# Designing a minibinder for a WhiA C-terminal domain

This site asks a binder to cover aromatic rings, prolines and valines while also satisfying the polar and charged groups beside them. Burying nonpolar surface is generally favorable, but burying a polar group without a partner is costly. The target is the sporulation regulator WhiA C-terminal domain-containing protein from Mycolicibacterium. All structures and binding effects described here are computed, and none has been measured.

Target sequence: MRRARETGQRTSAQAQQVLAELLASGRYPHWVAVLQHRVDHPTASLRELAQTMVPPMTKDAYAAQLRRALQTAQHHTREVTTS

Starting binder: SEEEQAKKNAELRNKYVKELEENGLSAKAALYLARIIVQGGGYANEKDPELRKDAKETLESALKYFEEEKKKAKDPEKVQELIDVLKENLAKFN

Computed backbone of the complex, before any changes:
């Protein structure tokens, strides 16, 4: 089993959940784009995802925005639960 | 009002989707860029510096993209309209 492929598929599944939430709220259009691209290409590397974005992104920028988008959904879920 | 602003945003988004598709972008890419053009400037005053940075960088990348597309465009005036909106939105980050 290739670890990168499995990680990409897991991250794509997580991105689907976050994407649905952000689309419903209408917020964070820049993260929506990054998440949608991850979902569309579940086996692509971060470098491939960044280079194929429209507009193209650096690998570092794509990775950082993807990470922040996923972290925001995780934080949002906990906030709803505790309030 | 929020309802008037939401209607305006949706109208602008739909307009930009149509213009982007007419310029050869897929429906998916057109929707992404239209959302960024219409709403990306709304994060200029966000307290979270990483959110502001991501939003600003996305608008800067879109501006660069459309400046190149204008050089090749069948209708450069329509592309310039999008460039002007992106510049207006970027100005909010100052």

The starting minibinder has 94 residues and meets the target through its second and third helices. Each trial edits the current lead, the best design so far, and is compared with it.

## Trial 1: Y43F

Should we expect Y43F to boost binding?

Result: No, a decline is predicted. Binder Tyr43, on helix 2, rests against target Tyr28 and Pro29 and hydrogen-bonds to the Tyr28 backbone. With phenylalanine, no reliable pose emerges. Only the hydroxyl is removed, which suggests that it helps position the ring.

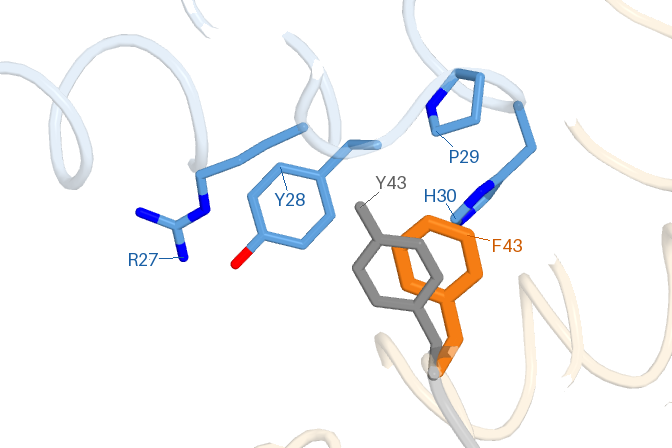
Y43F beside target Tyr28, Pro29 and His30, with the old side chain gray, the new one orange and target residues blue. In every panel, a dashed line is a polar contact in that particular model; the description keeps to bonds found in a majority of the models.

## Trial 2: E50G/S61N/L82V

Suppose E50G/S61N/L82V were present. Would binding be poorer?

Result: No, it is predicted to improve. On helix 3, Gly50 gives up the glutamate's salt bridge to target Arg68, while Asn61 touches target Pro55 as serine did. Position 82, on helix 4, stays off the interface. Binder Tyr32 and Arg35 gain packing on target His30 and Pro29, respectively, and the Tyr43 hydrogen bond moves to the target's Arg27 backbone. No single edit can take the credit, and all three carry forward.

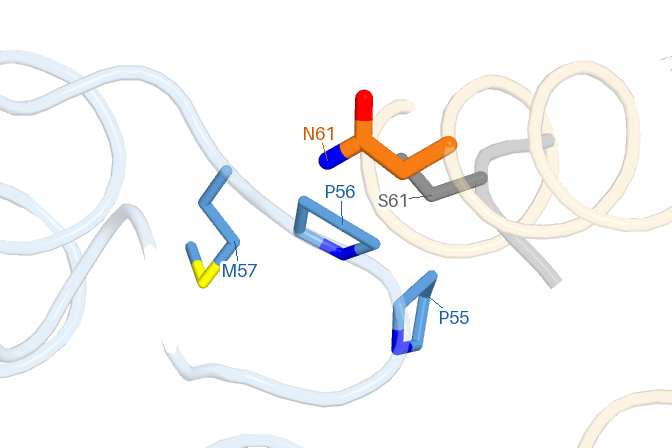
S61N beside target Pro55, Pro56 and Met57.

## Trial 3: D54K

How does D54K change affinity?

Result: It probably lowers it sharply. Binder Asp54, on helix 3, hydrogen-bonds to target Trp31, packs against Gln65 and forms a salt bridge with Arg68. The variant has no dependable pose, plausibly because lysine repels the arginine and cannot accept the hydrogen bond.

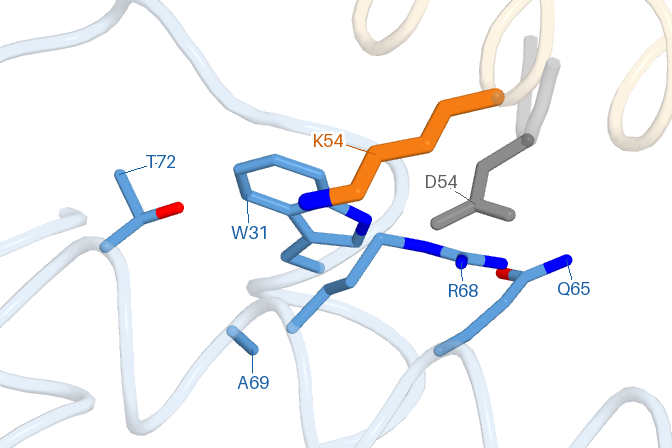
D54K laid onto the earlier pose, near target Trp31, Gln65 and Arg68.

## Trial 4: Y32A/T58V

Is Y32A/T58V likely to strengthen binding?

Result: No, expect a large decline. Binder Tyr32, on helix 2, covers target Pro29, His30 and Ala33, and binder Thr58 touches His30. In the variant the pose shifts, leaving Ala32 against target Val54 and Val58 without a steady partner. Losing the packing around His30 may be responsible, but the edits cannot be separated.

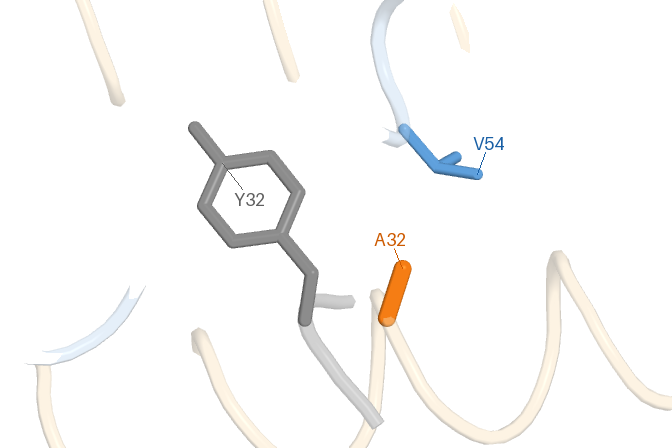
Y32A near target Val54, with the old binder laid onto the new pose.

## Trial 5: D75E

With D75E in place, would this be a poorer binder?

Result: No, a better one is predicted. Position 75 lies in a binder loop, and neither acid makes steady contact with the target, so the contacts do not explain the gain. Glu75 joins the current lead.

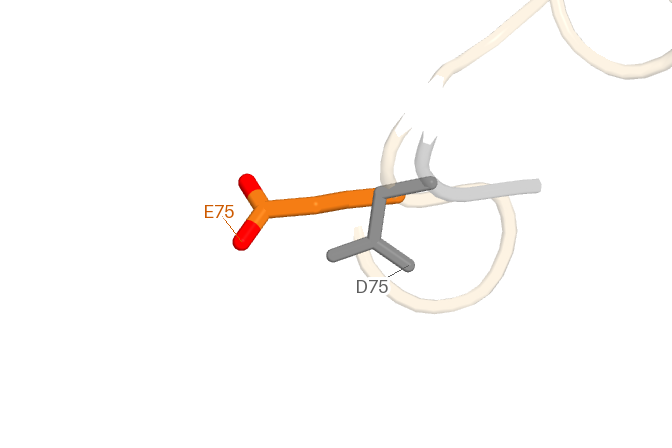
D75E, with no target residue close enough to be drawn.

## Trial 6: K47R/A55L

What does K47R/A55L do to affinity?

Result: It probably reduces it greatly. Binder loop position 47 has no steady target contact either way. On helix 3, Leu55 packs on target His30 as alanine did, but binder Leu25 and Leu33 lose target Val54, and Tyr43 loses its backbone hydrogen bond. The bulkier leucine may wedge the surfaces apart.

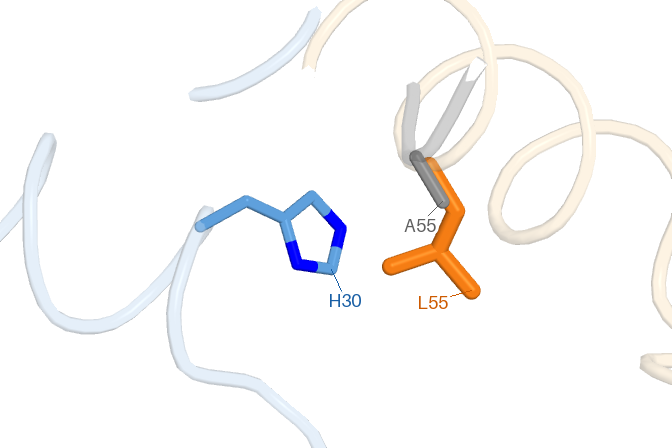
A55L beside target His30.

## Trial 7: Y16F/Y32T

Should we expect Y16F/Y32T to boost binding?

Result: Yes, a boost is likely. Binder position 16, on helix 1, stays off the interface. Thr32 trades tyrosine's broad footprint for packing on target Val32 and Ala33. Binder Ile36 now reaches target Pro29 and His30, and the Tyr43 hydrogen bond returns to the target's Tyr28 backbone. The smaller residue may let helix 2 settle, although Y16F could also contribute. Both edits are kept.

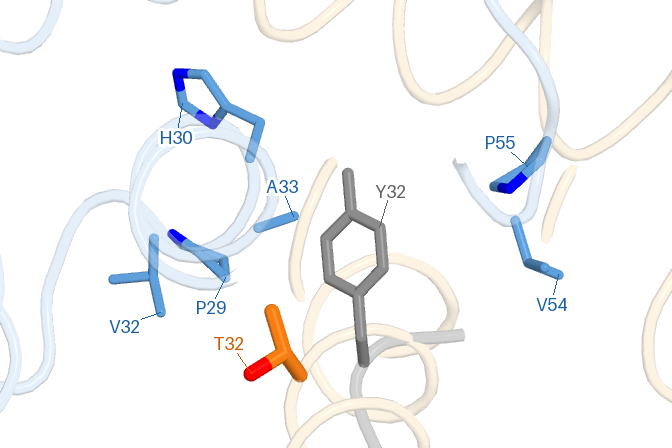
Y32T among target Pro29, His30, Val32 and Ala33.

## Trial 8: T32W/L51I/D54T

Suppose the binder carried T32W/L51I/D54T. Would binding suffer?

Result: Yes, severely, according to the prediction, which finds no convincing pose. Tryptophan adds bulk where threonine meets target Val32 and Ala33. Isoleucine reshapes binder Leu51, which fits against target Tyr28, His30 and Trp31. Thr54 removes the charge facing target Arg68. Any of these could contribute.

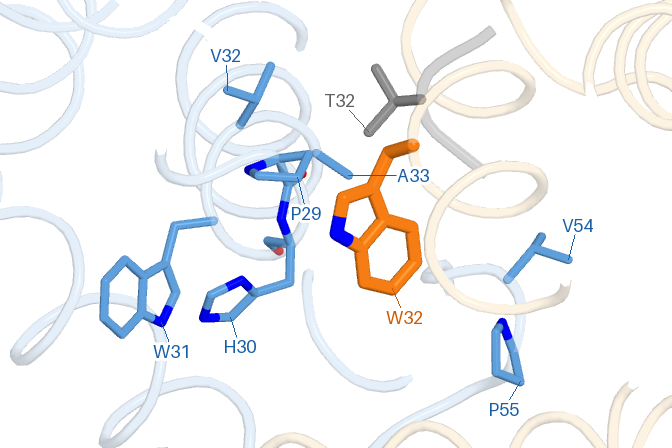
T32W near target Pro29, His30, Val32 and Ala33.

## Trial 9: D48S/L51M/A55T

How does D48S/L51M/A55T affect affinity?

Result: It probably lowers it a great deal. Binder loop residue Asp48 only grazes target Thr72, and serine loses that touch. Met51 keeps leucine's aromatic partners, and Thr55 gains a hydrogen bond to target His30. However, binder Tyr43, Asp54 and Thr58 lose contacts with target His30, Trp31 and Gln65, respectively. A new hydrogen bond apparently need not repay a disturbed fit.

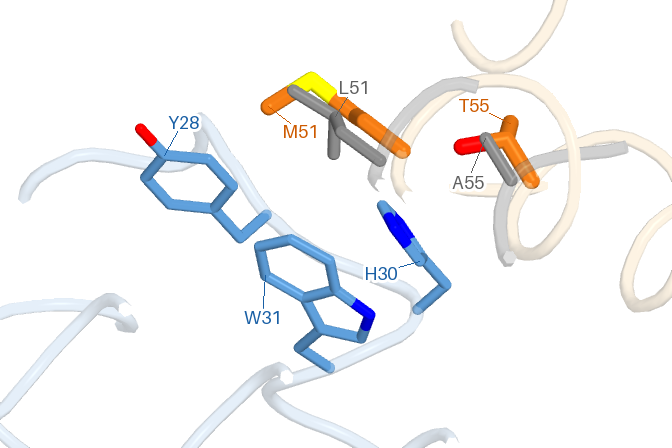
L51M/A55T beside target Tyr28, His30 and Trp31.

## Trial 10: D54E/T58I

Is D54E/T58I likely to improve binding?

Result: No, expect a steep decline, with no settled pose. Glutamate keeps the charge but may be too long to suit both target Trp31 and Arg68. Isoleucine cannot make binder Thr58's hydrogen bond to target Gln65. Either edit could be the cause.

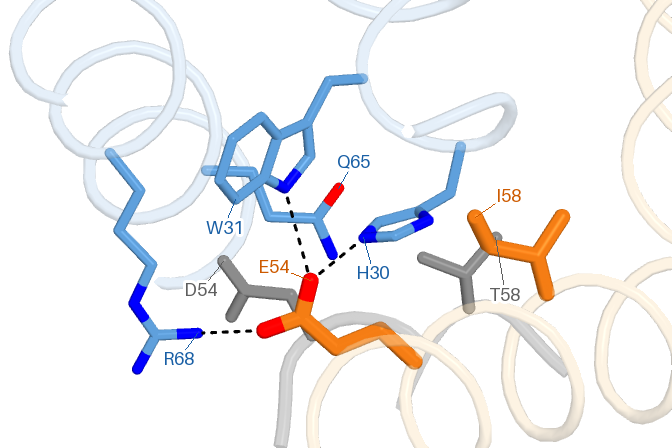
D54E/T58I near target His30, Trp31, Gln65 and Arg68.

## Trial 11: K28R/E46D

If K28R/E46D were present, would binding be poorer?

Result: No, it is predicted to be about as good as before. On helix 2, Arg28 keeps lysine's packing on target Gln36 and adds a salt bridge to Asp40, which may be too exposed to water to matter much. Binder loop position 46 stays off the interface. The current lead stands.

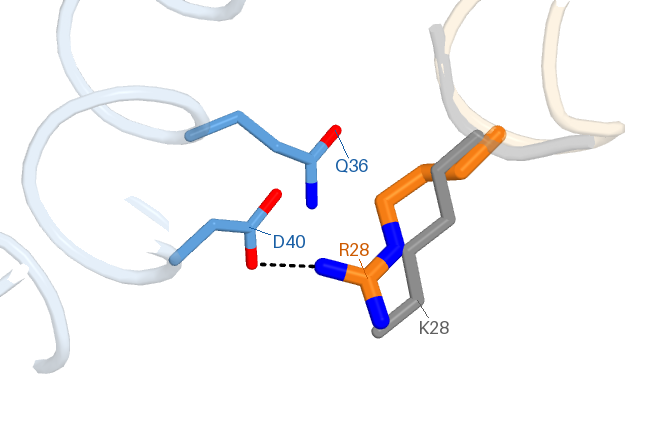
K28R beside target Gln36 and Asp40.

## Trial 12: D48I/D54G/T58N

How does D48I/D54G/T58N change affinity?

Result: It probably lowers it sharply, and no reliable pose is found. Ile48 makes a peripheral loop position nonpolar, and Asn58 alters the fit against target His30 and Gln65. Gly54 removes the side chain linking target Trp31 and Arg68, a likely contributor given trial 3.

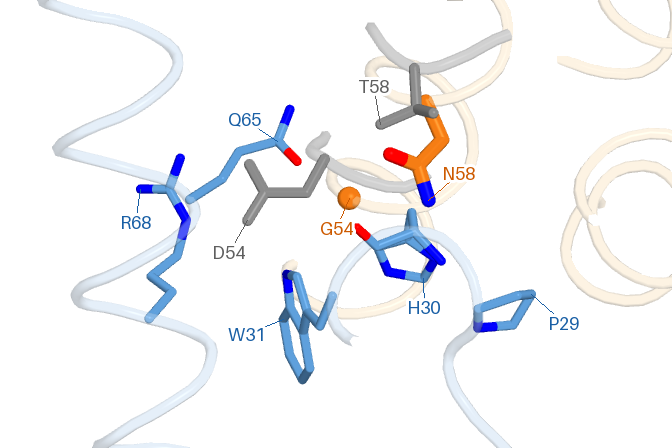
D54G/T58N laid onto the earlier pose, near target His30, Trp31, Gln65 and Arg68.

## Trial 13: L33M/I36W/A62R

Should we expect L33M/I36W/A62R to strengthen binding?

Result: No, a large decline is predicted, without a clear pose. Binder Leu33 packs on target Pro55, which Ala62 only brushes, and binder Ile36 lies against target Pro29 and His30. Each replacement is longer or bulkier, so crowding is plausible, though none is tested alone.

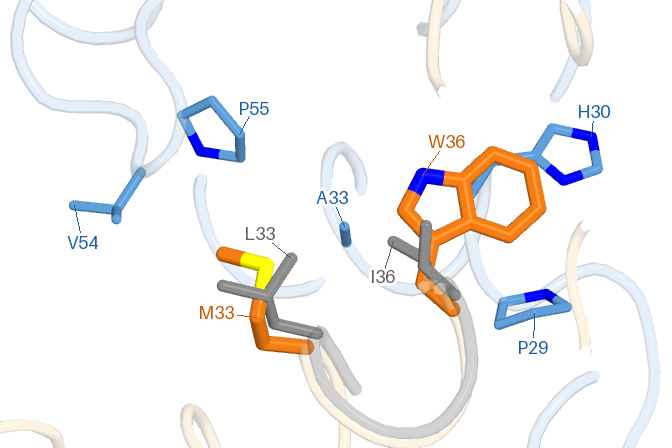
I36W/L33M laid onto the earlier pose, near target Pro29, His30 and Pro55.

## Trial 14: D48N/A55T/N61F

Suppose D48N/A55T/N61F were present. Would this be a poorer binder?

Result: Yes, a far poorer one is predicted, with no dependable pose. Asn48 removes a charge near target Thr72, and Phe61 puts a ring where asparagine skims target Pro55, Pro56 and Met57. Thr55 again enlarges the residue facing target His30, echoing trials 6 and 9 without isolating the effect.

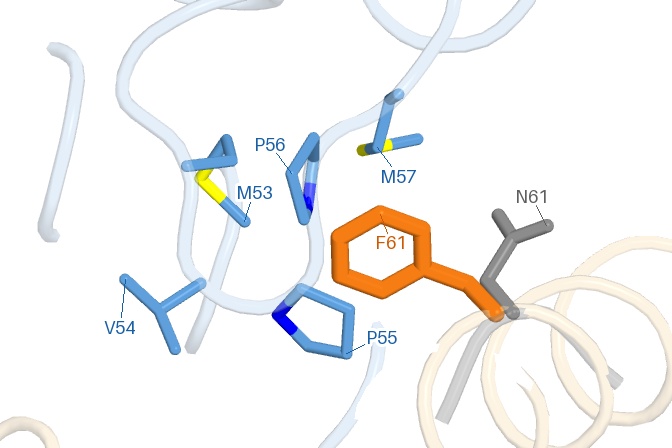
N61F laid onto the earlier pose, near target Pro55, Pro56 and Met57.

## Trial 15: I36F

What does I36F do to affinity?

Result: It probably reduces it greatly. Phenylalanine still packs on target Pro29 and His30, while binder Thr32 replaces Arg35 against Pro29. These modest changes hardly explain the drop, but an aromatic ring may fit less well than isoleucine's compact branch, consistent with trial 13.

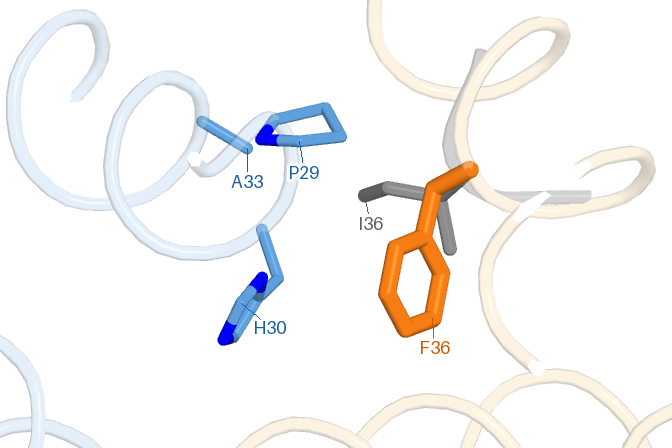
I36F beside target Pro29, His30 and Ala33.

## Trial 16: Y43V/D48L/D54Q

Is Y43V/D48L/D54Q likely to boost binding?

Result: No, expect a large decline, with no convincing pose. Val43 lacks the ring and hydroxyl that meet target residues Tyr28 to His30, Leu48 removes a peripheral charge, and Gln54 cannot form a salt bridge with target Arg68. Trials 1 and 3 make positions 43 and 54 the likelier causes.

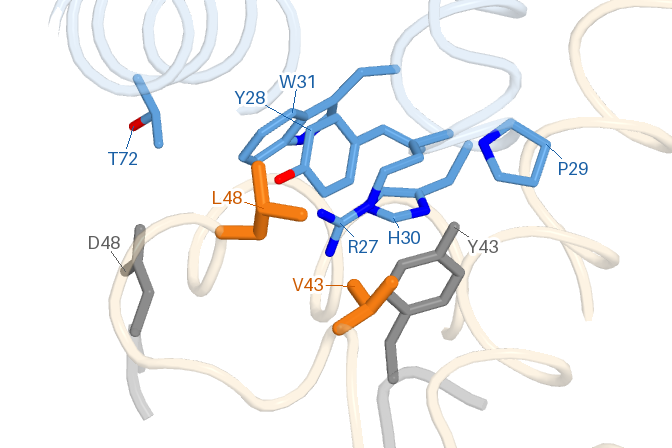
Y43V/D48L laid onto the earlier pose, near target Tyr28, Pro29, His30 and Thr72.

## Trial 17: D54P

With D54P in place, would binding suffer?

Result: Yes, a large loss is predicted, and no reliable pose appears. Proline offers neither the hydrogen bond to target Trp31 nor the salt bridge to Arg68, and it may also kink the binder's third helix.

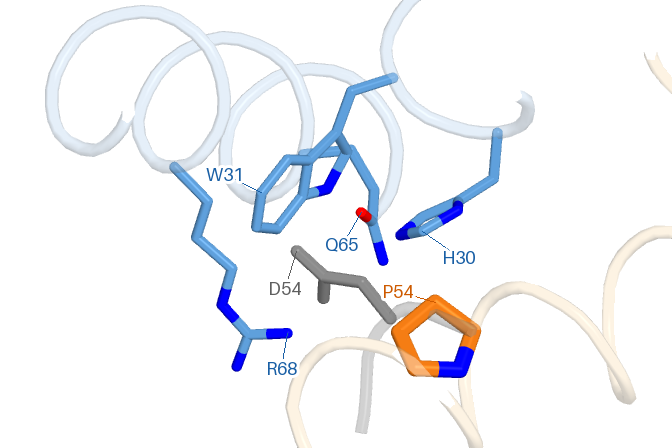
D54P near target His30, Trp31, Gln65 and Arg68.

## The final design

The best design comes from trial 7 and carries Y16F/Y32T/E50G/S61N/D75E/L82V. It is predicted to bind far better than the starting binder, with a confidently modelled interface.

Final binder: SEEEQAKKNAELRNKFVKELEENGLSAKAALTLARIIVQGGGYANEKDPGLRKDAKETLENALKYFEEEKKKAKEPEKVQEVIDVLKENLAKFN

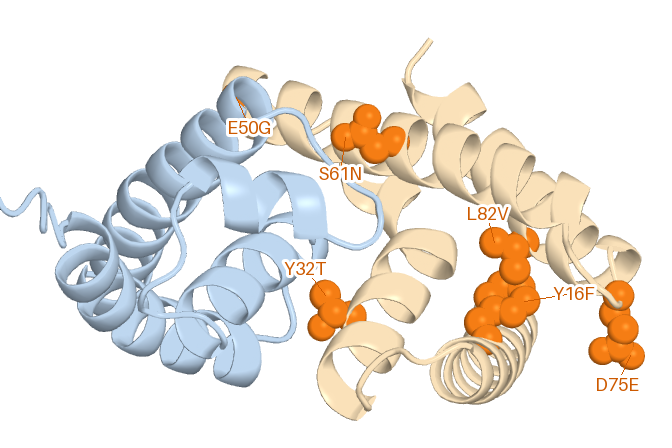
The whole final complex, with the target pale blue, the binder pale orange and side chains that differ from the start as orange spheres.

## What this target wants

The predictions favor a short acid, Asp54, facing target Trp31 and Arg68. Every variant replacing it fares far worse, although only lysine and proline are tested alone. They also favor Tyr43, with its hydroxyl, beside the target's Tyr28 backbone.

Around target Tyr28 to Trp31, the favored binder residues are aliphatic Ile36 and Leu51, small Ala55, and Thr58, which also hydrogen-bonds to target Gln65. Compact Thr32 suits target Val32 and Ala33. Of these, only position 36 is tested alone. Binder Leu25, Leu33 and Tyr65 add nonpolar cover over target Val54 and Pro55.

The predictions argue against aromatic rings at binder position 36 and, less directly, extra bulk at 55. An added salt bridge or hydrogen bond does not guarantee a predicted gain, so judge each by what happens to the surrounding fit.